# Substitutions in a minibinder against a Nostocaceae spore coat protein U domain

The target was a Spore coat protein U domain-containing protein from Nostocaceae.

Target sequence: MLRRSLLACVAMLASTAGFAGAASADTADTATVTFSGSIPGVCRFDNATGSGSLASYSSDYYLLAYPGLGGTMPTLNVTCNAPGSVSIGATTPSASNPVATSVYAGFNNGSYIDSNPVYVEAGSTVPVSVGMYATNQDGGTLPSGNYEYTVTLTAAGN

Starting binder sequence: SEKEKWEKKFEELAKILKKALKMLGTMNDEGKKALVEVAKAIIPLLKKYRYLKKSEAYKSLKQEVRRVLFAIAEQSENEEIKKKVKKYLEEINQ

Folding the sequences together gives this model.
Amino acid sequence: MLRRSLLACVAMLASTAGFAGAASADTADTATVTFSGSIPGVCRFDNATGSGSLASYSSDYYLLAYPGLGGTMPTLNVTCNAPGSVSIGATTPSASNPVATSVYAGFNNGSYIDSNPVYVEAGSTVPVSVGMYATNQDGGTLPSGNYEYTVTLTAAGN
Amino acid sequence: SEKEKWEKKFEELAKILKKALKMLGTMNDEGKKALVEVAKAIIPLLKKYRYLKKSEAYKSLKQEVRRVLFAIAEQSENEEIKKKVKKYLEEINQ
């Protein structure tokens, strides 16, 4: 009953007031448009490359870049806008290396080197230092010559 | 099979060494000496079962022995321990 009386009053005002009546406010039409987009999760290195040096260790049984034992470890900074990680890919020996070698590469965690990924929180920058050691694949010492390795790092965000 | 039996044992030893490695920073010299001797004791086992060297379990154990020994060499201030570690790191490659 109260709704019918209210509608009758609104209708009479609209017919007498022309375009500016209260019926315009109660009879207005609306549409909704939606915009969507996304920002992908990404991690970035501060530099595309790094370099270190290898030192002989334990009577030429090893070449290494290892904290406190020899060589120098490169360090890169990783910044992520979403939770992410940095991982070590395959290590590629130079074709010019004197012999085939067995290689372990890992991130310096302050205590040892570890090949497991380093996790990076969203909005964080984390330094990663890479160490490695190499041995003669056939055993024995490493012969004289120049040794070079490329270690690929992958930073991935969610 | 005999191969699978030994691969299982290699995996168990590697797990023990991985745990010890994570605890290394809390060990005193006596603990580090004991761990060096454990790592050393595995070397003859790796040599005896060298015919399994392509096994992932064998490779993993050999690598955990090296990882433990390198970590001790870095963290220890005891020159006797560092000398033993270098000796055993050579032996594993002989």
């Amino acid at each position: 009953m109260l709704r019918r009386s209210l509608l009758a009053c609104v209708a009479m005002l609209a017919s007498t007031a022309g375009f500016a009546g209260a019926a315009s406010a109660d009879t207005a039409d609306t549409a909704t448009v939606t915009f969507s987009g996304s920002i992908p999760g990404v991690c970035r290195f501060d530099n595309a490359t790094g370099s270190g040096s290898l030192a002989s260790y334990s009577s030429d049984y090893y070449l290494l870049a290892y904290p406190g034992l020899g060589g120098t470890m490169p360090t890169l900074n990783v910044t992520c806008n979403a939770p992410g990680s940095v991982s070590i890919g395959a290590t590629t020996p130079s074709a010019s290396n004197p012999v085939a070698t067995s290689v372990y590469a890992g991130f310096n965690n302050g205590s040892y080197i570890d090949s497991n990924p380093v996790y990076v929180e969203a909005g964080s920058t984390v330094p990663v230092s890479v160490g490695m050691y190499a041995t003669n694949q056939d055993g024995g010492t490493l012969p004289s010559g120049n040794y070079e390795y490329t270690v690929t790092l992958t930073a991935a965000g969610n | 099979s005999e191969k699978e039996k030994w691969e299982k044992k290699f995996e168990e030893l590697a797990k023990i060494l991985k745990k010890a490695l994570k605890m290394l920073g809390t060990m005193n010299d006596e603990g580090k000496k004991a761990l060096v001797e454990v790592a050393k004791a595995i070397i003859p086992l790796l040599k005896k079962y060298r015919y399994l060297k392509k096994s992932e379990a064998y490779k993993s154990l050999k690598q955990e022995v090296r990882r433990v020994l390198f970590a001790i060499a870095e963290q220890s201030e005891n020159e006797e321990i560092k000398k033993k570690v270098k000796k055993y790191l050579e032996e594993i490659n002989q």

All structures and binding effects described here were computed, not measured.

## 1. p.Ala71Gly

Predicted engagement of the target by the p.Ala71Gly variant intensified. In the binder's third helix, Ala71 had only grazed target Tyr66 and Tyr112, and glycine made no lasting contact. Nearby, binder Arg67 exchanged its salt bridge with target Asp114 for a hydrogen bond to the backbone of target Ile113. Removing the methyl group may have let the helix settle differently. This variant became the best design so far.

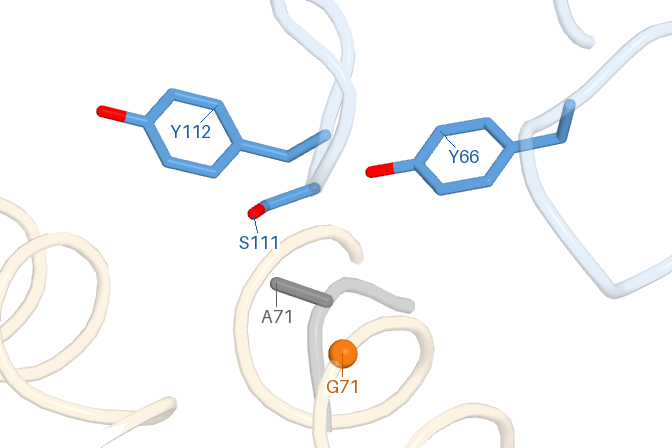
Binder p.Ala71Gly near target Tyr66, Ser111 and Tyr112, with the old side chain gray, the new one orange and target residues blue. Here and below, any dashes link polar atoms that lie close in one sampled model; only those that persist from model to model count as bonds in the text.

## 2. p.Glu90Lys

According to the model, p.Glu90Lys likely had little effect on binding. Glu90, in the binder's fourth helix, had hydrogen-bonded to target Ser58 and Ser59 and rested against target Tyr61. Lysine kept the latter two contacts. Serine hydroxyls can both donate and accept hydrogen bonds, which may explain why reversing the charge was tolerated. The substitution was not retained.

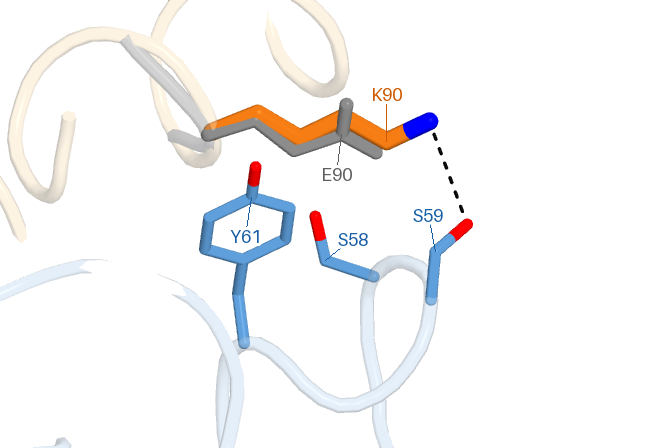
Binder p.Glu90Lys with target Ser58, Ser59 and Tyr61.

## 3. p.Leu21Tyr

With p.Leu21Tyr, predicted binding weakened sharply. Leu21, in the binder's first helix, had lain against target Tyr112. Tyrosine kept that contact and added a hydrogen bond to the target's Ile113 backbone, but binder Gln63 lost its contacts with target Tyr104 and Tyr133. The larger ring probably shifted the binder at a cost that the new bond could not repay. Leucine stayed.

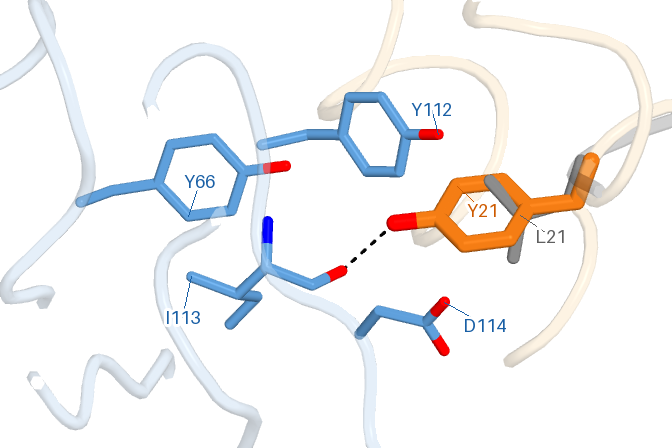
Binder p.Leu21Tyr with target Tyr66, Tyr112, Ile113 and Asp114, the old binder overlaid on the new pose.

## 4. p.Lys22Gln

Modelled engagement by the p.Lys22Gln variant waned. Lys22, in the binder's first helix, had only brushed target Tyr112, and the uncharged glutamine formed no stable contact. So small a change in contacts did not explain the decline. The variant was set aside.

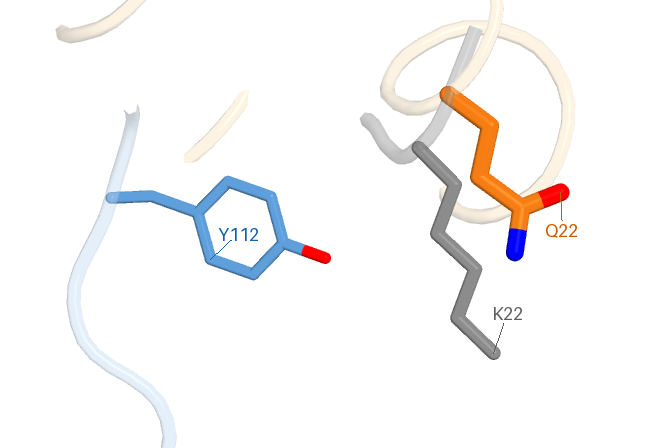
Binder p.Lys22Gln near target Tyr112.

## 5. p.Leu21Ser and p.Arg66Glu

The model indicated that p.Leu21Ser with p.Arg66Glu likely diminished binding. The small, polar serine gave up leucine's contact with target Tyr112. In the binder's third helix, Arg66 had leaned on target Tyr133, whereas glutamate touched and hydrogen-bonded to both Tyr62 and Tyr133 of the target. Binder Gln63 meanwhile lost its hold on that Tyr133. Lost nonpolar contact may have outweighed the new bonds, but the two effects could not be separated. Neither substitution was kept.

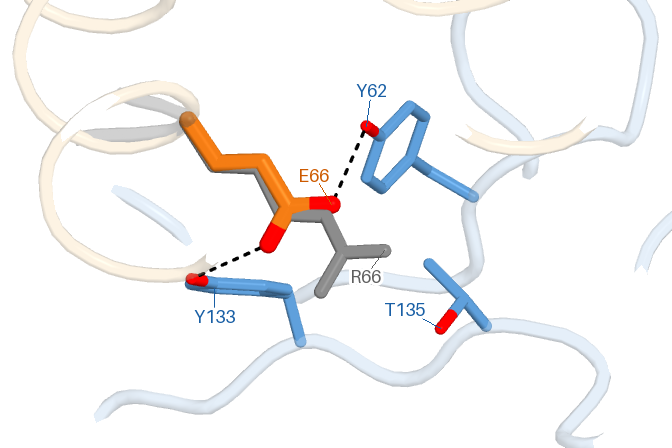
Binder p.Arg66Glu with target Tyr62, Tyr133 and Thr135.

## 6. p.Leu89Val

With p.Leu89Val, computed binding fell steeply. Leu89, in the binder's fourth helix, had pressed its side chain against target Tyr62 and hydrogen-bonded to it through the backbone. The variant could not be placed reliably on the target, so its contacts were unknown. Valine is shorter and branches next to the backbone, so it may have failed to reach the ring or strained the helix. It was discarded.

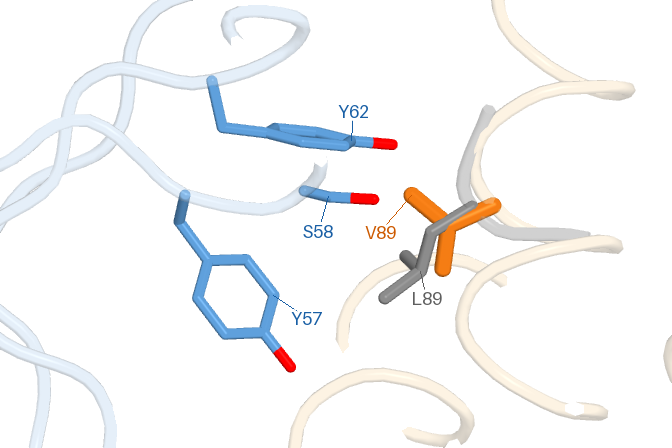
Binder p.Leu89Val, overlaid on the earlier design's pose, with target Tyr57, Ser58 and Tyr62.

## 7. p.Lys86Leu

Predicted engagement by the p.Lys86Leu variant dropped markedly. Lys86, in the binder's fourth helix, had lain along target Tyr57 while its backbone hydrogen-bonded to target Ser58. Leucine yielded no dependable binding pose. Lysine's long chain and terminal charge both suit an aromatic neighbor, and losing either might have mattered. Lysine was kept.

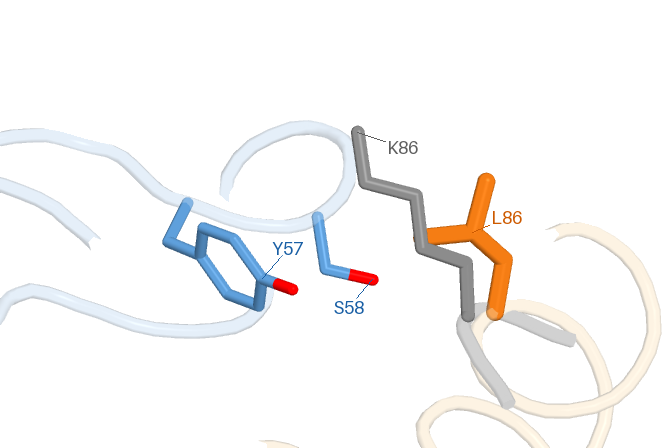
Binder p.Lys86Leu, overlaid on the earlier design's pose, with target Tyr57 and Ser58.

## 8. p.Leu89Thr

By the model's account, p.Leu89Thr likely diminished binding greatly. No trustworthy complex emerged to show what became of leucine's contacts with target Tyr62. Threonine resembles valine in shape but carries a hydroxyl. Their shared outcome suggested that short, β-branched side chains fitted poorly here, whether polar or not. Leucine again stayed.

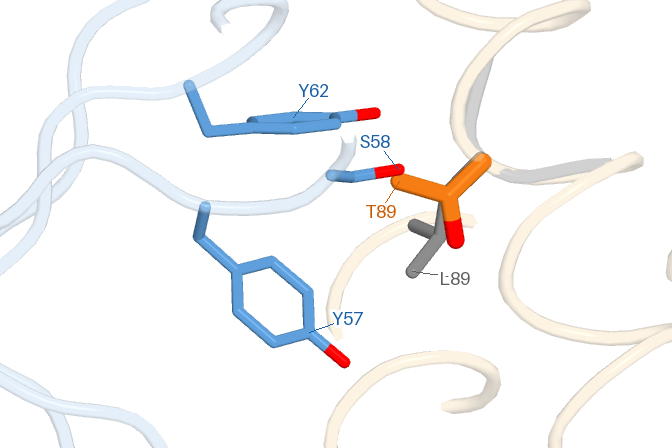
Binder p.Leu89Thr, overlaid on the earlier design's pose, with target Tyr57, Ser58 and Tyr62.

## 9. p.Ala73Val

With p.Ala73Val, predicted binding weakened. Ala73, in the binder's third helix, had skimmed target Tyr57 and Leu69. Valine made firmer contact with that leucine, but the backbone hydrogen bond from binder Lys86 to target Ser58 disappeared. The added bulk may have nudged the neighboring helix out of position. The substitution was dropped.

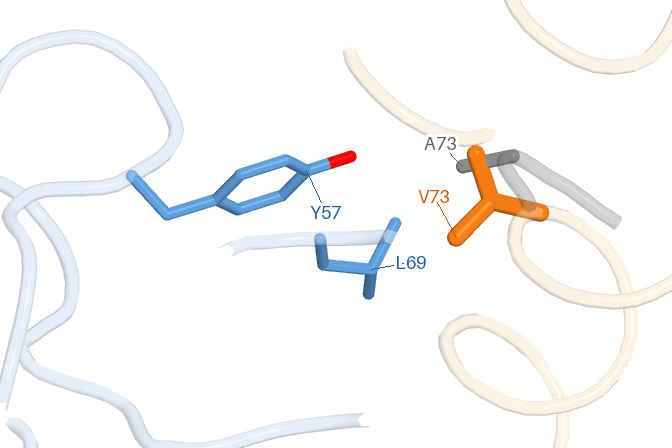
Binder p.Ala73Val with target Tyr57 and Leu69.

## 10. p.Glu90Ile

Computed engagement by the p.Glu90Ile variant persisted essentially unchanged. Isoleucine could not reproduce glutamate's hydrogen bonds to target Ser58 and Ser59, but still met target Tyr61. Together with step 2, this suggested that those bonds contributed little overall, perhaps because water could satisfy the serines equally well. The best design so far kept glutamate.

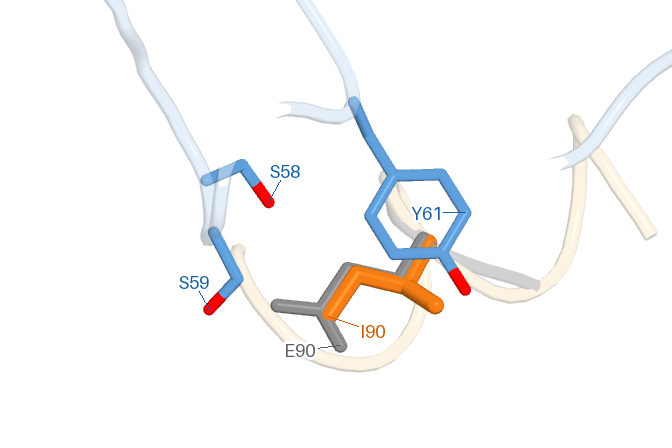
Binder p.Glu90Ile with target Ser58, Ser59 and Tyr61.

## 11. p.Glu74Met

In the model, p.Glu74Met likely enhanced binding. Glu74, in the binder's third helix, had sat against target Gly68 and Leu69. Methionine instead spanned two target loops, touching Tyr66 and Pro67 in one and Gly110 and Ser111 in the other. A flexible, nonpolar chain probably suited this uncharged surface better than a carboxylate, which is costly to withdraw from water. Binder Arg67 also regained its salt bridge with target Asp114, giving up its bond to target Ile113. The variant became the best design so far.

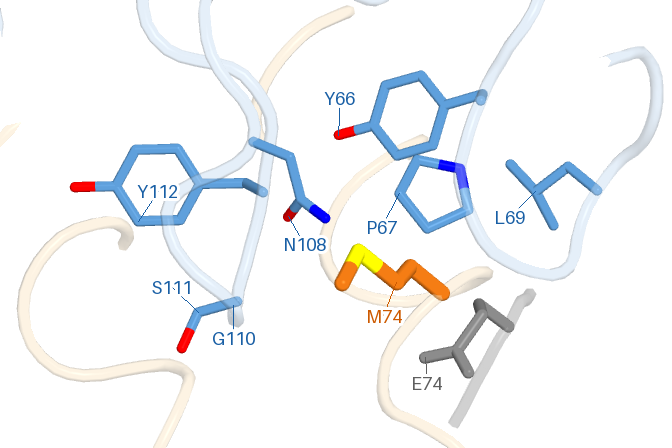
Binder p.Glu74Met with target Tyr66, Pro67, Leu69, Asn108, Gly110, Ser111 and Tyr112.

## 12. p.Lys22Arg

With p.Lys22Arg, predicted binding held about steady. Arginine preserved the positive charge and, like lysine, only grazed target Tyr112, consistent with a position at the edge of the interface. It was not carried forward.

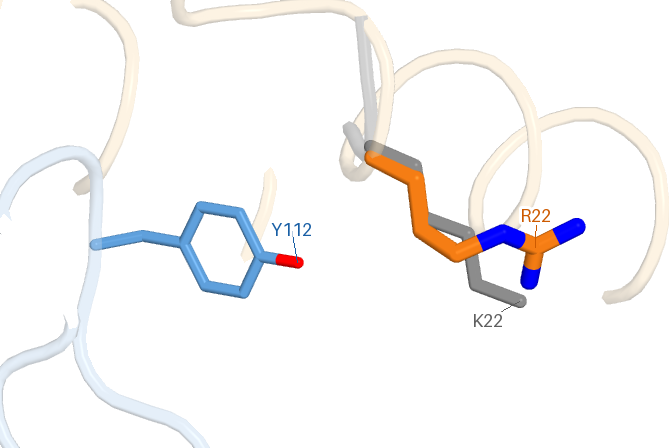
Binder p.Lys22Arg near target Tyr112.

## 13. p.Lys86Met

Modelled engagement by the p.Lys86Met variant waned severely. Lysine had contacted target Tyr57 and Ser58, whereas the variant's placement was too uncertain to interpret. Methionine approximates lysine's unbranched chain but lacks its charge. Taken with step 7, this pointed to a role for the charged tip, although the contacts did not establish one. The substitution was rejected.

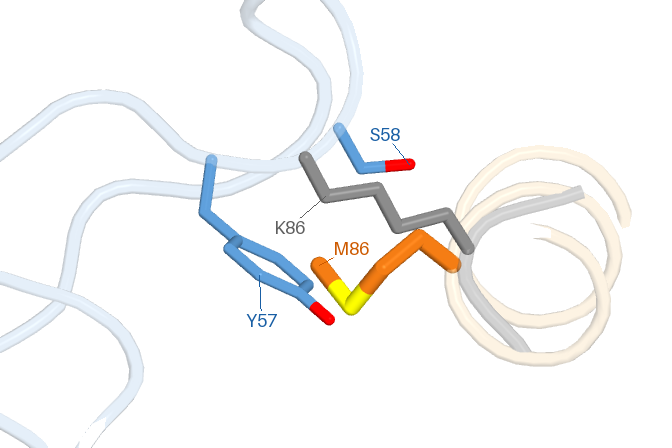
Binder p.Lys86Met, overlaid on the earlier design's pose, with target Tyr57 and Ser58.

## 14. p.Arg66Thr and p.Gln75Thr

The model suggested that p.Arg66Thr with p.Gln75Thr, both in the binder's third helix, likely enhanced binding. Thr66 preserved arginine's contact with target Tyr133. Thr75 still touched target Ser111 but lacked glutamine's hydrogen bonds to the backbone of target Gly110 and Ser111. Binder Met74 now reached target Leu69 and Tyr112 while leaving Gly110, and binder Arg67 bonded to target Ile113 again. Shorter side chains may have allowed a snugger fit, though neither substitution could be credited alone. Both entered the best design so far.

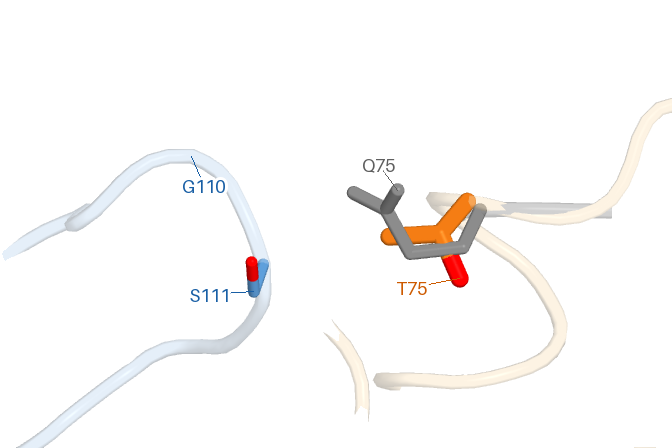
Binder p.Gln75Thr with target Gly110 and Ser111.

## 15. p.Leu21Trp and p.Glu90Phe

With p.Leu21Trp and p.Glu90Phe, computed binding weakened greatly. Tryptophan extended leucine's contact with target Tyr112 to Asp114, while binder Arg67 lost its bonds to target Ile113 and Asp114. Phenylalanine stayed against target Tyr61 without glutamate's bonds to the two serines. Given steps 3 and 10, crowding at binder position 21 was the likelier cause, but it was not isolated. Both were discarded.

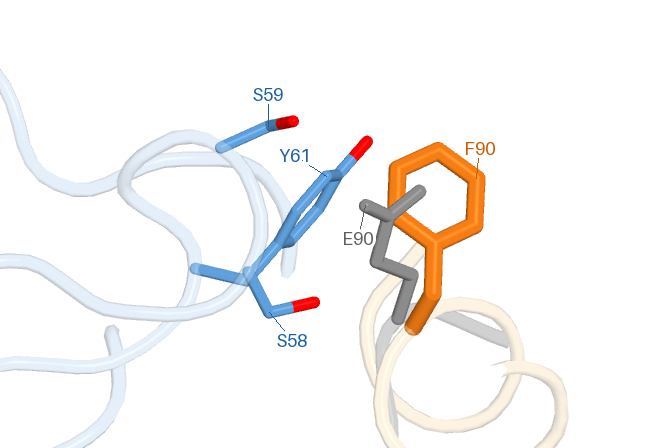
Binder p.Glu90Phe with target Ser58, Ser59 and Tyr61.

## 16. p.Lys22Ser

Predicted engagement by the p.Lys22Ser variant remained much the same. Serine, like lysine, made only glancing contact with target Tyr112. Neither length nor positive charge therefore seemed necessary in this design, leaving the earlier glutamine result unexplained. Serine was not adopted.

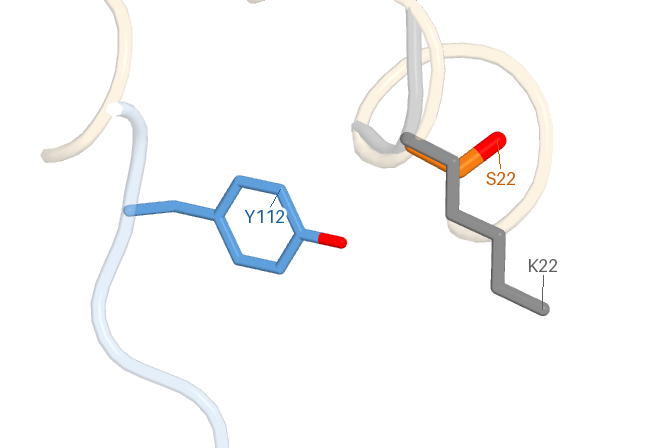
Binder p.Lys22Ser near target Tyr112.

## 17. p.Leu24Lys and p.Gly71Asp

According to the model, p.Leu24Lys with p.Gly71Asp likely diminished binding substantially. Binder Leu24, in the first helix, had brushed target Ser111, and binder Gly71 had skimmed target Ser111 and Tyr112. Both new side chains met that tyrosine, and aspartate also hydrogen-bonded to target Tyr66. However, binder Leu21 lost target Tyr112, and binder Arg67 lost target Ile113 and Asp114. The two charged groups may have displaced better partners from this loop, though their separate effects were unknown. Neither was kept.

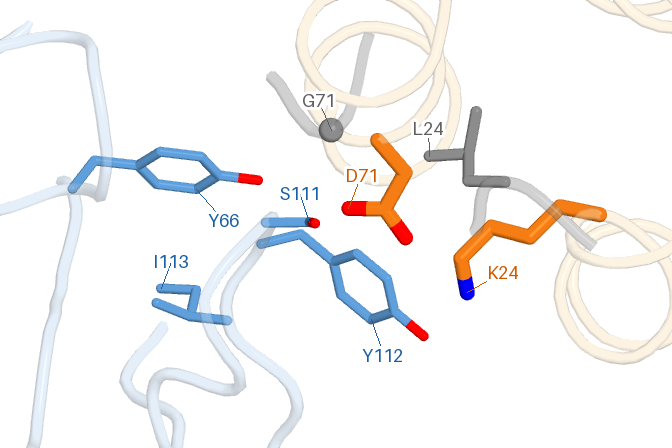
Binder p.Gly71Asp and p.Leu24Lys with target Tyr66, Ser111, Tyr112 and Ile113.

## What the predictions favored

The best design overall came from step 14 and carried p.Arg66Thr, p.Ala71Gly, p.Glu74Met and p.Gln75Thr. Its predicted binding was far better than that of the starting design, and its interface was modelled with confidence.

Final binder sequence: SEKEKWEKKFEELAKILKKALKMLGTMNDEGKKALVEVAKAIIPLLKKYRYLKKSEAYKSLKQEVTRVLFGIAMTSENEEIKKKVKKYLEEINQ

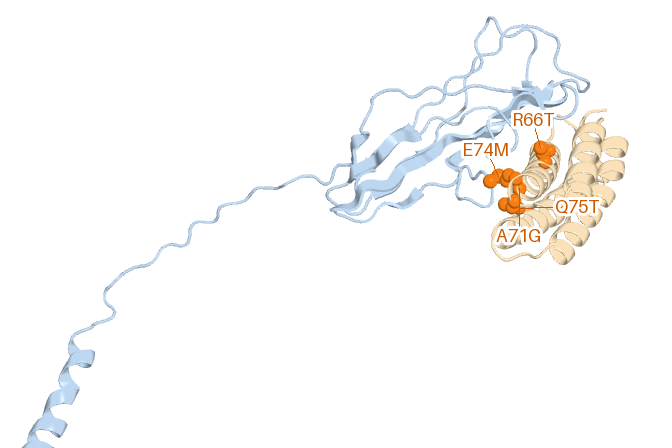
The final complex, with the target pale blue, the binder pale orange and side chains that differ from the start as orange spheres.

The predictions favored a close fit of the binder's third helix to a tyrosine-rich surface. At its center, the aromatic Phe70 contacted target Tyr57, Tyr62, Leu64, Tyr66, Leu69 and Tyr133, while binder Arg67 engaged target Tyr104, Ile113 and Asp114. Neither binder residue was varied, nor was Asn93, which hydrogen-bonded to target Tyr62 and Gly140. Around this core, the model preferred flexible, nonpolar methionine at binder position 74, glycine at 71, alanine at 73 and the threonine pair at 66 and 75.

Elsewhere on the binder, the predictions favored leucine at 21 against target Tyr112, lysine at 86 against target Tyr57 and leucine at 89 against target Tyr62. Binder position 90 tolerated either charge or isoleucine, and position 22 accepted arginine or serine, although glutamine fared worse.

The changes to avoid in the binder were large aromatics at 21, added bulk at 73, nonpolar replacements at 86, short β-branched residues at 89, and the charged pair at 24 and 71. Extra hydrogen bonds did not reliably improve predicted binding when they came at the expense of existing contacts.